# Side-chain chemistry at a nanobody interface with cellulose synthase

This site on cellulose synthase offers a binder little continuous hydrophobic surface. Its prolines, valine and methionine lie among amides and charged groups, so a binder must pack against small nonpolar patches while satisfying the polar atoms around them. Covering those atoms costs them their water, and an added hydrogen bond does not always repay that cost.

Target sequence: MSKQKLTILQVVPRGGISKRTNQPWEIHTAQCVLEQETSEGKQILVGTINLPNALKDSAPGDYLAEFALQQSMEGKLEPRIVSLVPFGRPTAKPAANANA

Starting nanobody, 122 residues: QVQLQESGGGLVQPGGSLRLSCAASGFTFSLYDMSWVRQAPGEGREWVSRINAGDDKKYYADSVKGRFTIARDNVKNTLYLLMDSLKSDDTAVYYCARSDNYSEPSGDDEYWGQGTQVTVSS

All structures are predictions, and designs are ranked by a computational score, not by experiment. A script chose the edits, and each variant was compared with the best design so far. Positions count from 1 along these sequences, not by Kabat or IMGT. Target residues are always labeled as such; all others belong to the binder. Close-ups show old side chains in gray, new ones in orange and target residues in blue.

## The CDR1 and CDR3 contacts

Glu110 in CDR3, which packed on target Met73, was changed to methionine. Met110 barely touched that residue, while Leu31 gained packing on target Pro52 and Arg50 lost its hydrogen bond to target Gln23. The ranking was about the same. The two methionines never packed closely, which may explain why the added hydrophobicity brought nothing.

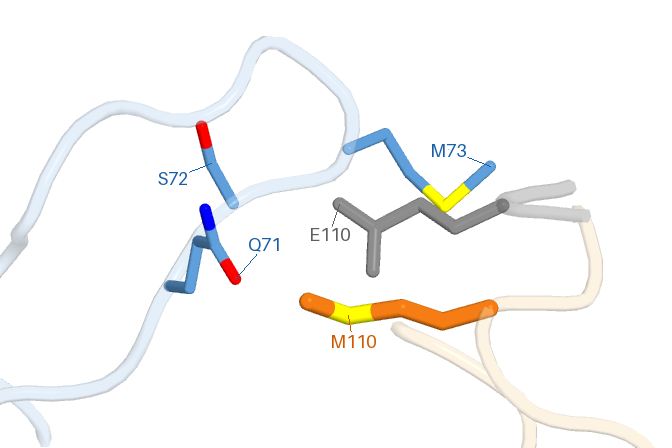
Glu110 to methionine, with target Gln71, Ser72 and Met73. Each close-up shows one of several predicted models, with close polar atoms joined by dashes; the text follows the consensus of the predictions, so the two can differ.

Thr28 in CDR1, grazing target Gln70, became glutamine, and Asp55 in CDR2, salt-bridged to target Lys56, became alanine. No confident pose emerged, and the variant ranked worse. Losing the salt bridge is a plausible cause, although neither edit was tested alone.

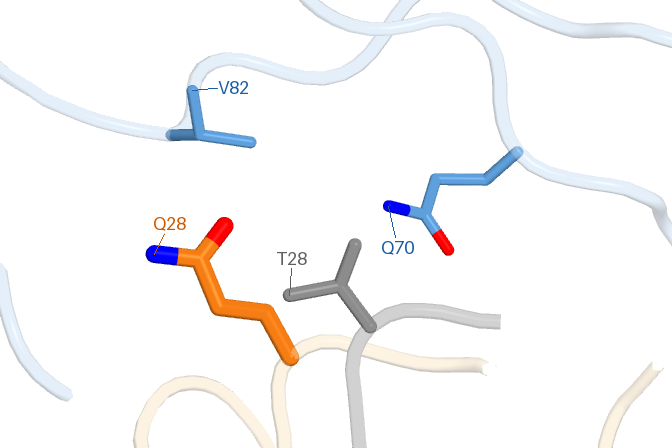
Thr28 to glutamine, with target Gln70 and Val82.

Tyr32, packed on target Gln70, became aspartate; Glu104, paired with target Arg14, became asparagine; and Tyr111, grazing target Met73, became leucine. Asp32 formed a salt bridge with target Arg80, which also lay near the like-charged Arg98, while the other new residues made no steady contact. The variant ranked about the same, perhaps because one salt bridge replaced another.

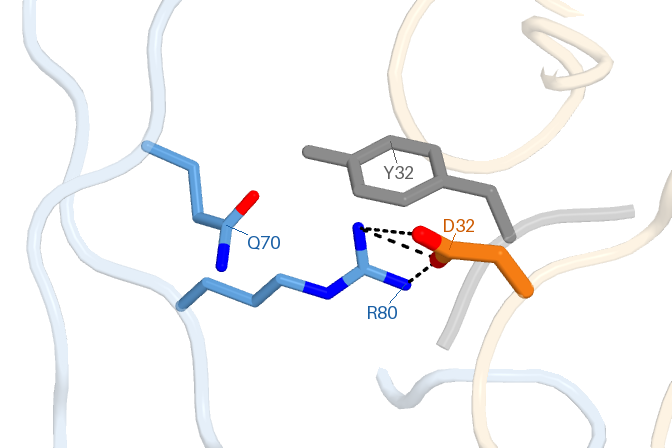
Tyr32 to aspartate, with target Gln70 and Arg80.

In CDR3, Asn101, lightly touching target Glu26, Ile27 and Asn53, became methionine, and Ser106, near target Ser18 and Thr21, became threonine. Met101 packed on target Pro52, while Thr106 stayed peripheral. The ranking barely moved, suggesting that this extra packing was worth little.

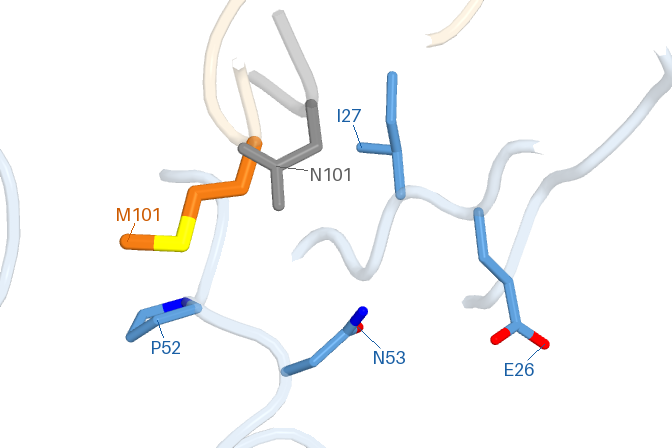
Asn101 to methionine, with target Glu26, Ile27, Pro52 and Asn53.

## Around target Asn53 and the Arg20–Glu26 stretch

Asp33 in CDR1, hydrogen-bonded to and packed on target Asn53, became asparagine. Gly54, grazing target Ala54, also became asparagine, and Ser103, grazing target Ile27 and Asn50, became phenylalanine. The variant had no confident pose and ranked worse. Added bulk at 54 or 103 may have crowded the interface, but the edits cannot be separated.

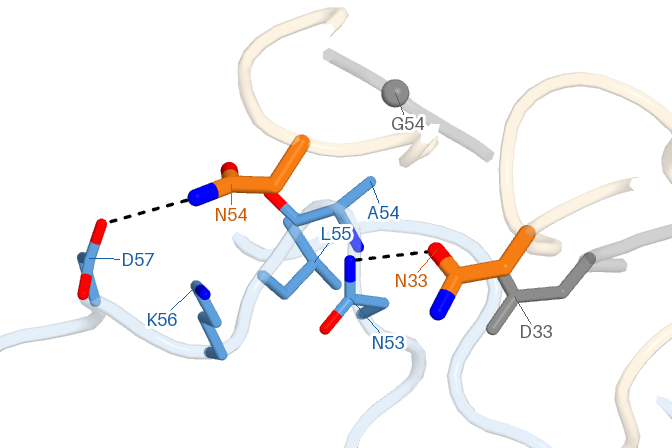
Gly54 and Asp33 to asparagine, with target Asn53 through Asp57.

Gly107 in CDR3, barely touching target Arg20, Thr21 and Gln23, was replaced by tyrosine. The ring packed on target Thr21, and Glu104 and Pro105 gained contacts with target Ser18 and Lys19. The ranking was about the same. This edge apparently accommodates a ring without rewarding it.

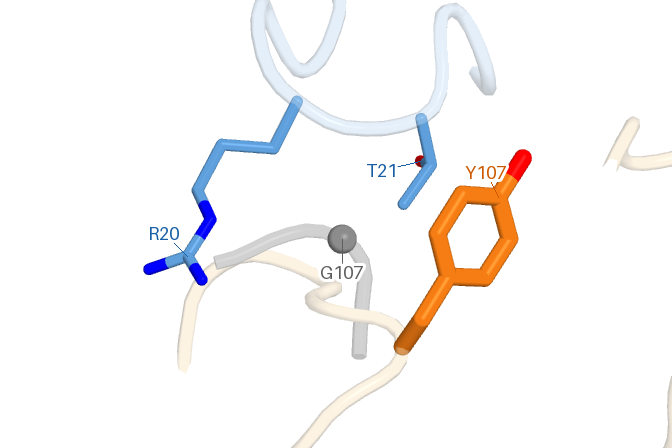
Gly107 to tyrosine, with target Arg20 and Thr21 and the old binder laid onto the new pose.

Asn52 in CDR2, in slight contact with target Glu26 and Asn53, was changed to tyrosine. Tyr52 hydrogen-bonded to target Glu26, Glu110 bonded to target Gln23, and Tyr111 packed on target Met73. The variant ranked about the same, possibly because such hydrogen bonds merely replace bonds to water.

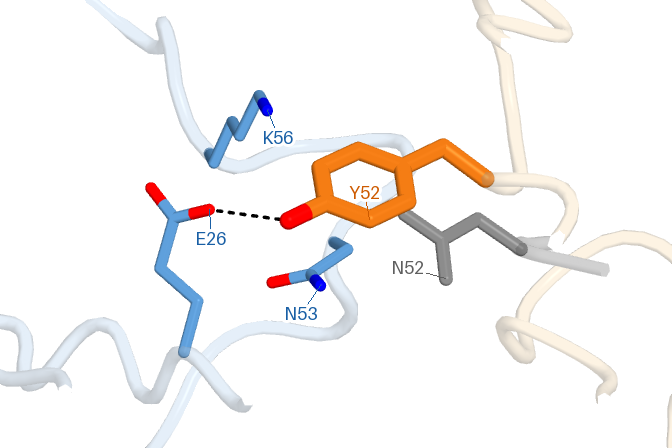
Asn52 to tyrosine, with target Glu26, Asn53 and Lys56.

In CDR3, Ser99, grazing target Gln23, became tyrosine, and Pro105, packed on target Trp25, became tryptophan. Tyr99 packed on target Gln23, but Trp105 found no steady contact. The ranking was essentially unchanged, consistent with packing gained in one place and lost in another.

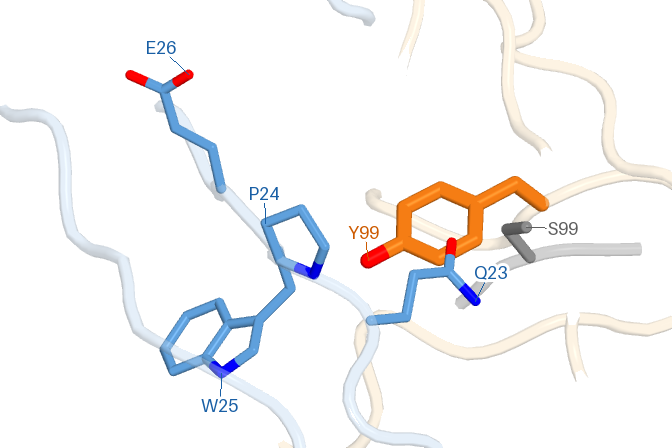
Ser99 to tyrosine, with target Gln23 through Glu26.

Asp33, with its hydrogen bond to target Asn53, was shortened to alanine. Ala33 still packed on that residue, and Leu31 gained packing on target Pro52 and backbone-to-backbone hydrogen bonds with target Asn53 and Ala54. Arg50 and Tyr59 gave up contacts around target Gln23 and Pro24. The variant ranked better and became the running best. Removing the carboxylate probably lets CDR1 settle against the target loop and pair with its backbone, without the cost of burying a charge.

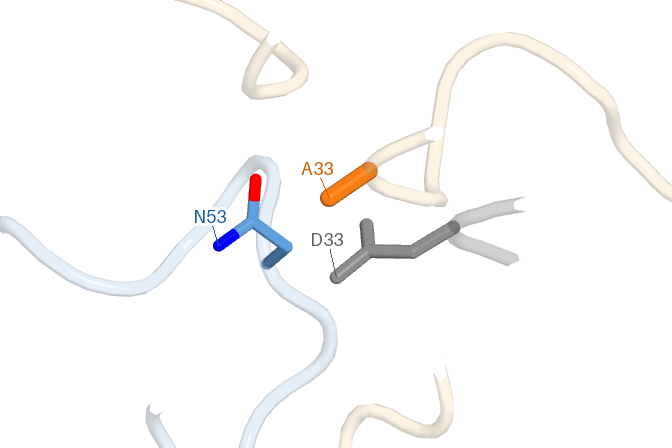
Asp33 to alanine, with target Asn53.

Ala33, packed on target Asn53, was returned to aspartate. Alongside, Asn52, now bonded to target Glu26, became aspartate, and Ala53, packed on target Asn53 and Ala54, became glycine. Asp33 regained its hydrogen bond and Asp52 paired with target Lys56, but Gly53 barely touched the loop and Leu31 lost its backbone bonds. The variant ranked worse. The new polar contacts seemingly could not replace close backbone pairing.

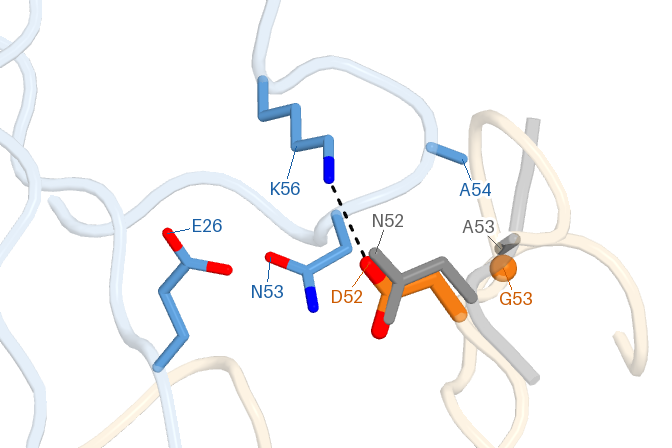
Asn52 to aspartate and Ala53 to glycine, with target Glu26, Asn53, Ala54 and Lys56.

## Partners of target Arg80, Arg20 and Glu26

Tyr102 in CDR3, packed on target Asn50 and Arg80, became glutamate. Asn52, bonded to target Glu26, became serine, and Asp108, salt-bridged to target Arg20, became leucine. No confident pose remained, and the variant ranked far worse. Replacing a packed ring with a charge is a likely contributor, though several contacts were removed together.

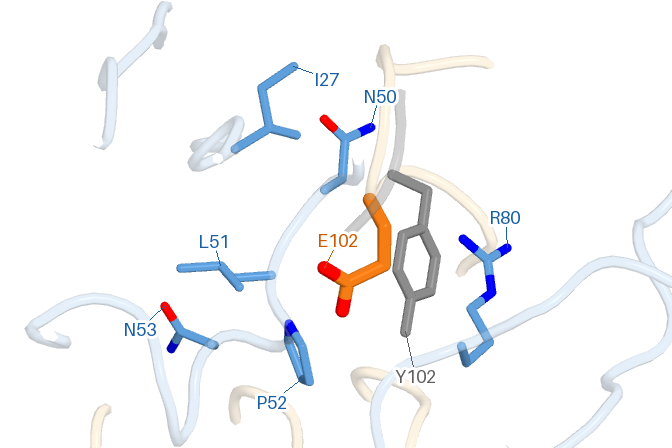
Tyr102 to glutamate, with target Ile27, Asn50 through Asn53, and Arg80.

Asp108 alone was then changed to leucine, removing its salt bridge with target Arg20. Leu108 only brushed target Thr21 and Gln23, while Glu110 packed on target Met73. The ranking was about the same. That salt bridge appears dispensable, which points to position 52 or 102 in the preceding result.

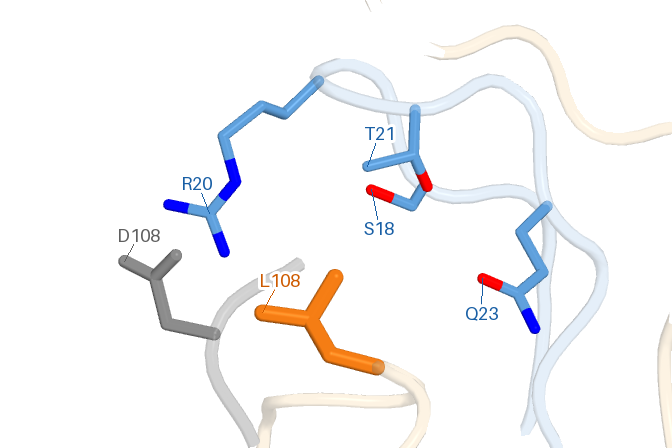
Asp108 to leucine, with target Ser18, Arg20, Thr21 and Gln23 and the old binder laid onto the new pose.

In CDR2, Arg50, salt-bridged to target Glu26, became lysine; Ala53, lying against target Asn53 and Ala54, became histidine; and Gly54, grazing target Ala54, became valine. The variant lacked a confident pose and ranked far worse. Larger residues may not fit against the loop, and lysine keeps arginine's charge without its hydrogen-bonding geometry; either could be responsible.

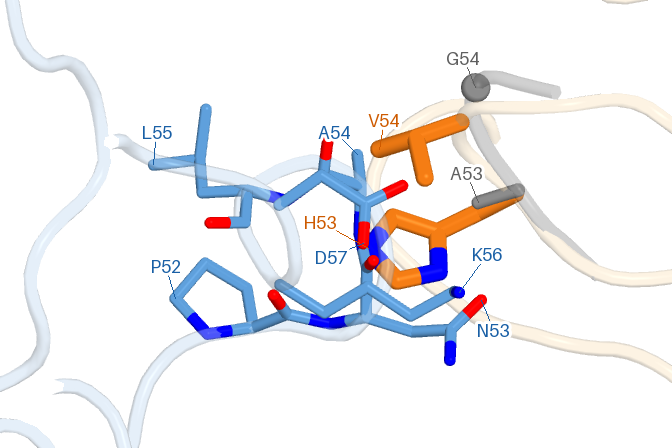
Ala53 to histidine and Gly54 to valine, with target Pro52 through Asp57 and the variant laid onto the earlier design's pose.

## CDR1 and its neighbors at target Pro52–Ala54

Asn101, now packed on target Asn53, was changed to aspartate. Asp101 barely touched target Glu26, Ile27 and Asn53. Arg50 and Tyr59 regained contact with target Pro24, but Leu31 lost its backbone bonds and its packing on target Pro52. The variant ranked worse. In this background, the added charge seems to unseat CDR1.

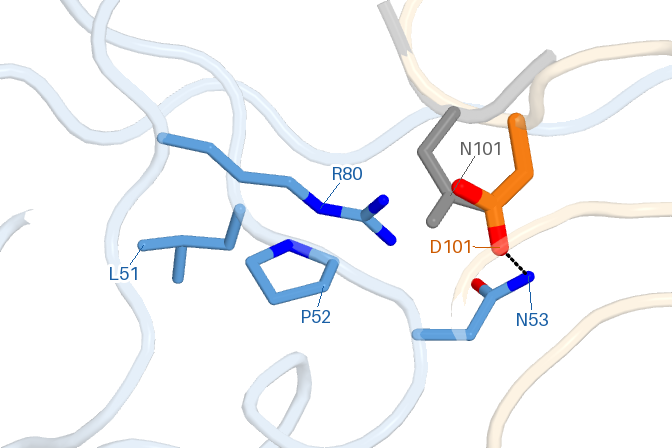
Asn101 to aspartate, with target Leu51, Pro52, Asn53 and Arg80.

The same aspartate substitution was combined with phenylalanine in place of Tyr59, which grazed target Glu26. Phe59 packed on target Pro24, and Asp101 bonded to the backbone of target Asn53 and paired with target Arg80. Leu31 again lost its hold on the loop, and the variant ranked worse. Even a new salt bridge apparently did not offset that loss.

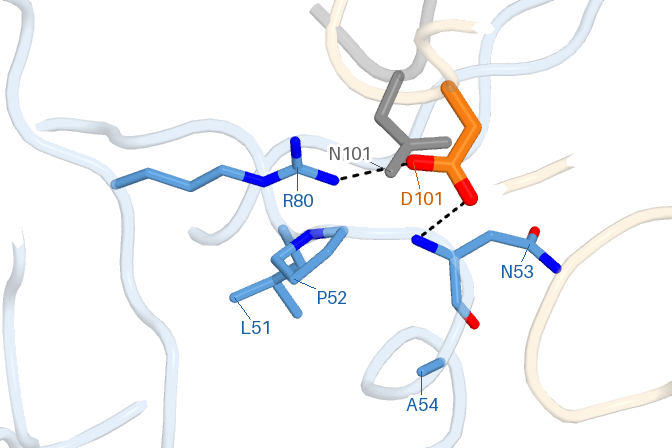
Asn101 to aspartate, with target Leu51 through Ala54 and Arg80.

Leu31, backbone-paired with the loop and packed on target Pro52 and Val82, became methionine. Ser35, grazing target Gln23, became tyrosine, and Arg50, paired with target Glu26, became alanine. There was no confident pose, and the variant ranked far worse. Altered packing, added bulk and the lost salt bridge are all plausible causes.

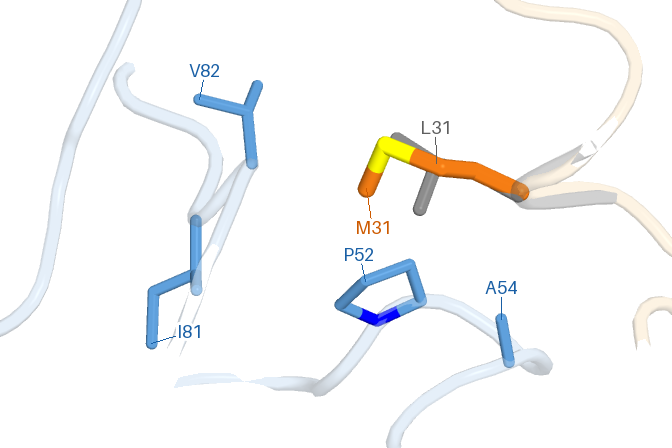
Leu31 to methionine, with target Pro52, Ala54, Ile81 and Val82 and the variant laid onto the earlier design's pose.

Ser35, grazing target Gln23, became asparagine, while Asn101, packed on target Asn53, again became aspartate. Asn35 still barely touched target Gln23. Asp101 packed on target Glu26, Tyr59 hydrogen-bonded to that same residue, Arg50 packed on target Pro24, and Leu31 kept its backbone bonds. The variant ranked better and took the lead. Since Asp101 alone ranked worse, Asn35 makes the difference in this pairing, perhaps indirectly, as its own contact does not explain the gain.

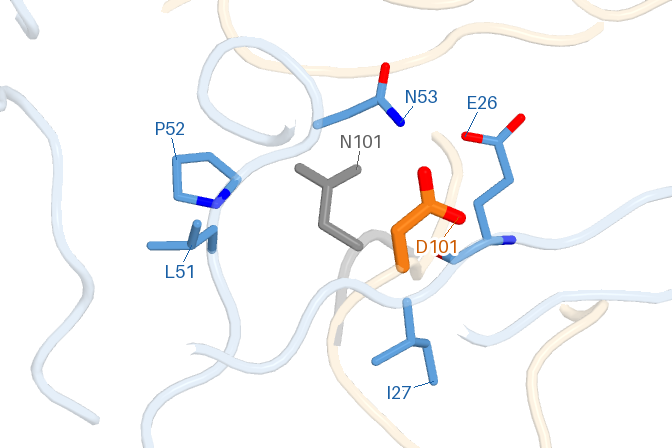
Asn101 to aspartate, with target Glu26, Ile27, Leu51, Pro52 and Asn53.

Ala33, packed on target Asn53, became serine; Tyr102, packed on target Asn50, Pro52 and Arg80, became alanine; and Glu110, grazing target Met73 and Arg80, became methionine. Ser33 hydrogen-bonded to target Asn53, and Met110 packed on target Gln23. Ala102 kept its backbone bond to target Asn50 but packed only on target Arg80, and Leu31's backbone bonds disappeared. Despite new salt bridges from Arg50 and Asp100, the variant ranked far worse. Met110 was neutral earlier, so the missing ring and the polar residue at 33 are likelier causes.

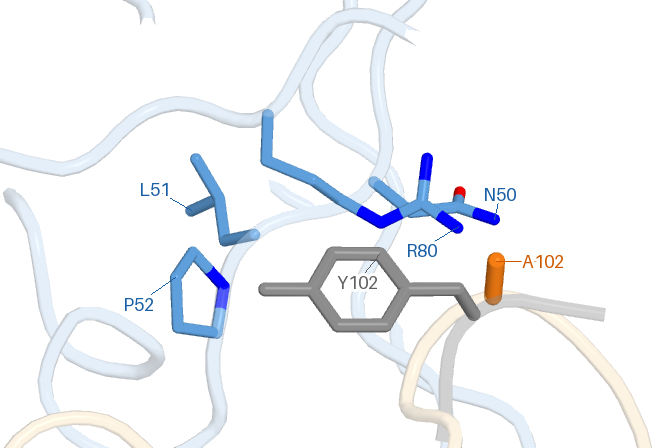
Tyr102 to alanine, with target Asn50, Leu51, Pro52 and Arg80.

Thr28 and Ser99, neither in steady contact, became isoleucine and valine, and Ser30, grazing target Ala54, became arginine. Ile28 packed on target Gln70 and Val82, Arg30 barely touched the target, and Val99 made no steady contact. Arg50 regained its salt bridge with target Glu26, and Arg98 bonded to the backbone of target Gln71. The variant ranked better. Extending the nonpolar patch beside Leu31 is a plausible reason, although no variant isolates Ile28.

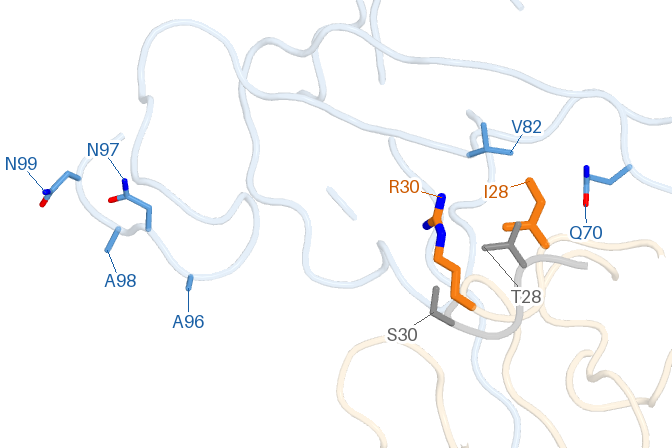
Thr28 to isoleucine and Ser30 to arginine, with target Gln70, Val82 and Ala96 through Asn99.

## The complete interface

That variant was the best overall, ranking far better than the start, with a confidently predicted interface. It carries Ile28, Arg30, Ala33, Asn35, Val99 and Asp101.

Final nanobody: QVQLQESGGGLVQPGGSLRLSCAASGFIFRLYAMNWVRQAPGEGREWVSRINAGDDKKYYADSVKGRFTIARDNVKNTLYLLMDSLKSDDTAVYYCARVDDYSEPSGDDEYWGQGTQVTVSS

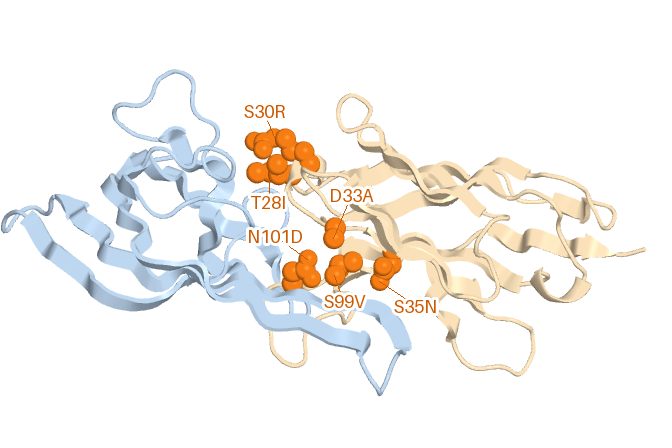
The final complex, with the target pale blue, the binder pale orange and side chains that differ from the start as orange spheres.

The predictions favor a binder that lies closely against target Pro52, Asn53 and Ala54. Leu31 supplies backbone pairing and nonpolar packing, and position 33 does best as a small, nonpolar alanine. Once that pairing had appeared, every variant modeled with a pose that lacked it ranked lower. Small residues at 53 and 54, a ring at 102 and a branched hydrophobe at 28 also appear favored, though that evidence comes from combined edits.

On the polar side, Arg50, Asn52 and Tyr59 converge on target Glu26, and Asp55 pairs with target Lys56. In the final model, Asn35 hydrogen-bonds to target Gln23 and Asp101 to target Asn53; that aspartate was favored only alongside Asn35. Positions 107, 108 and 110 tolerated substitution without reward. The predictions argue against polar side chains at 33, bulk at 53 and 54, removing Arg50 or the Tyr102 ring, and any added salt bridge that comes at the expense of CDR1's backbone pairing.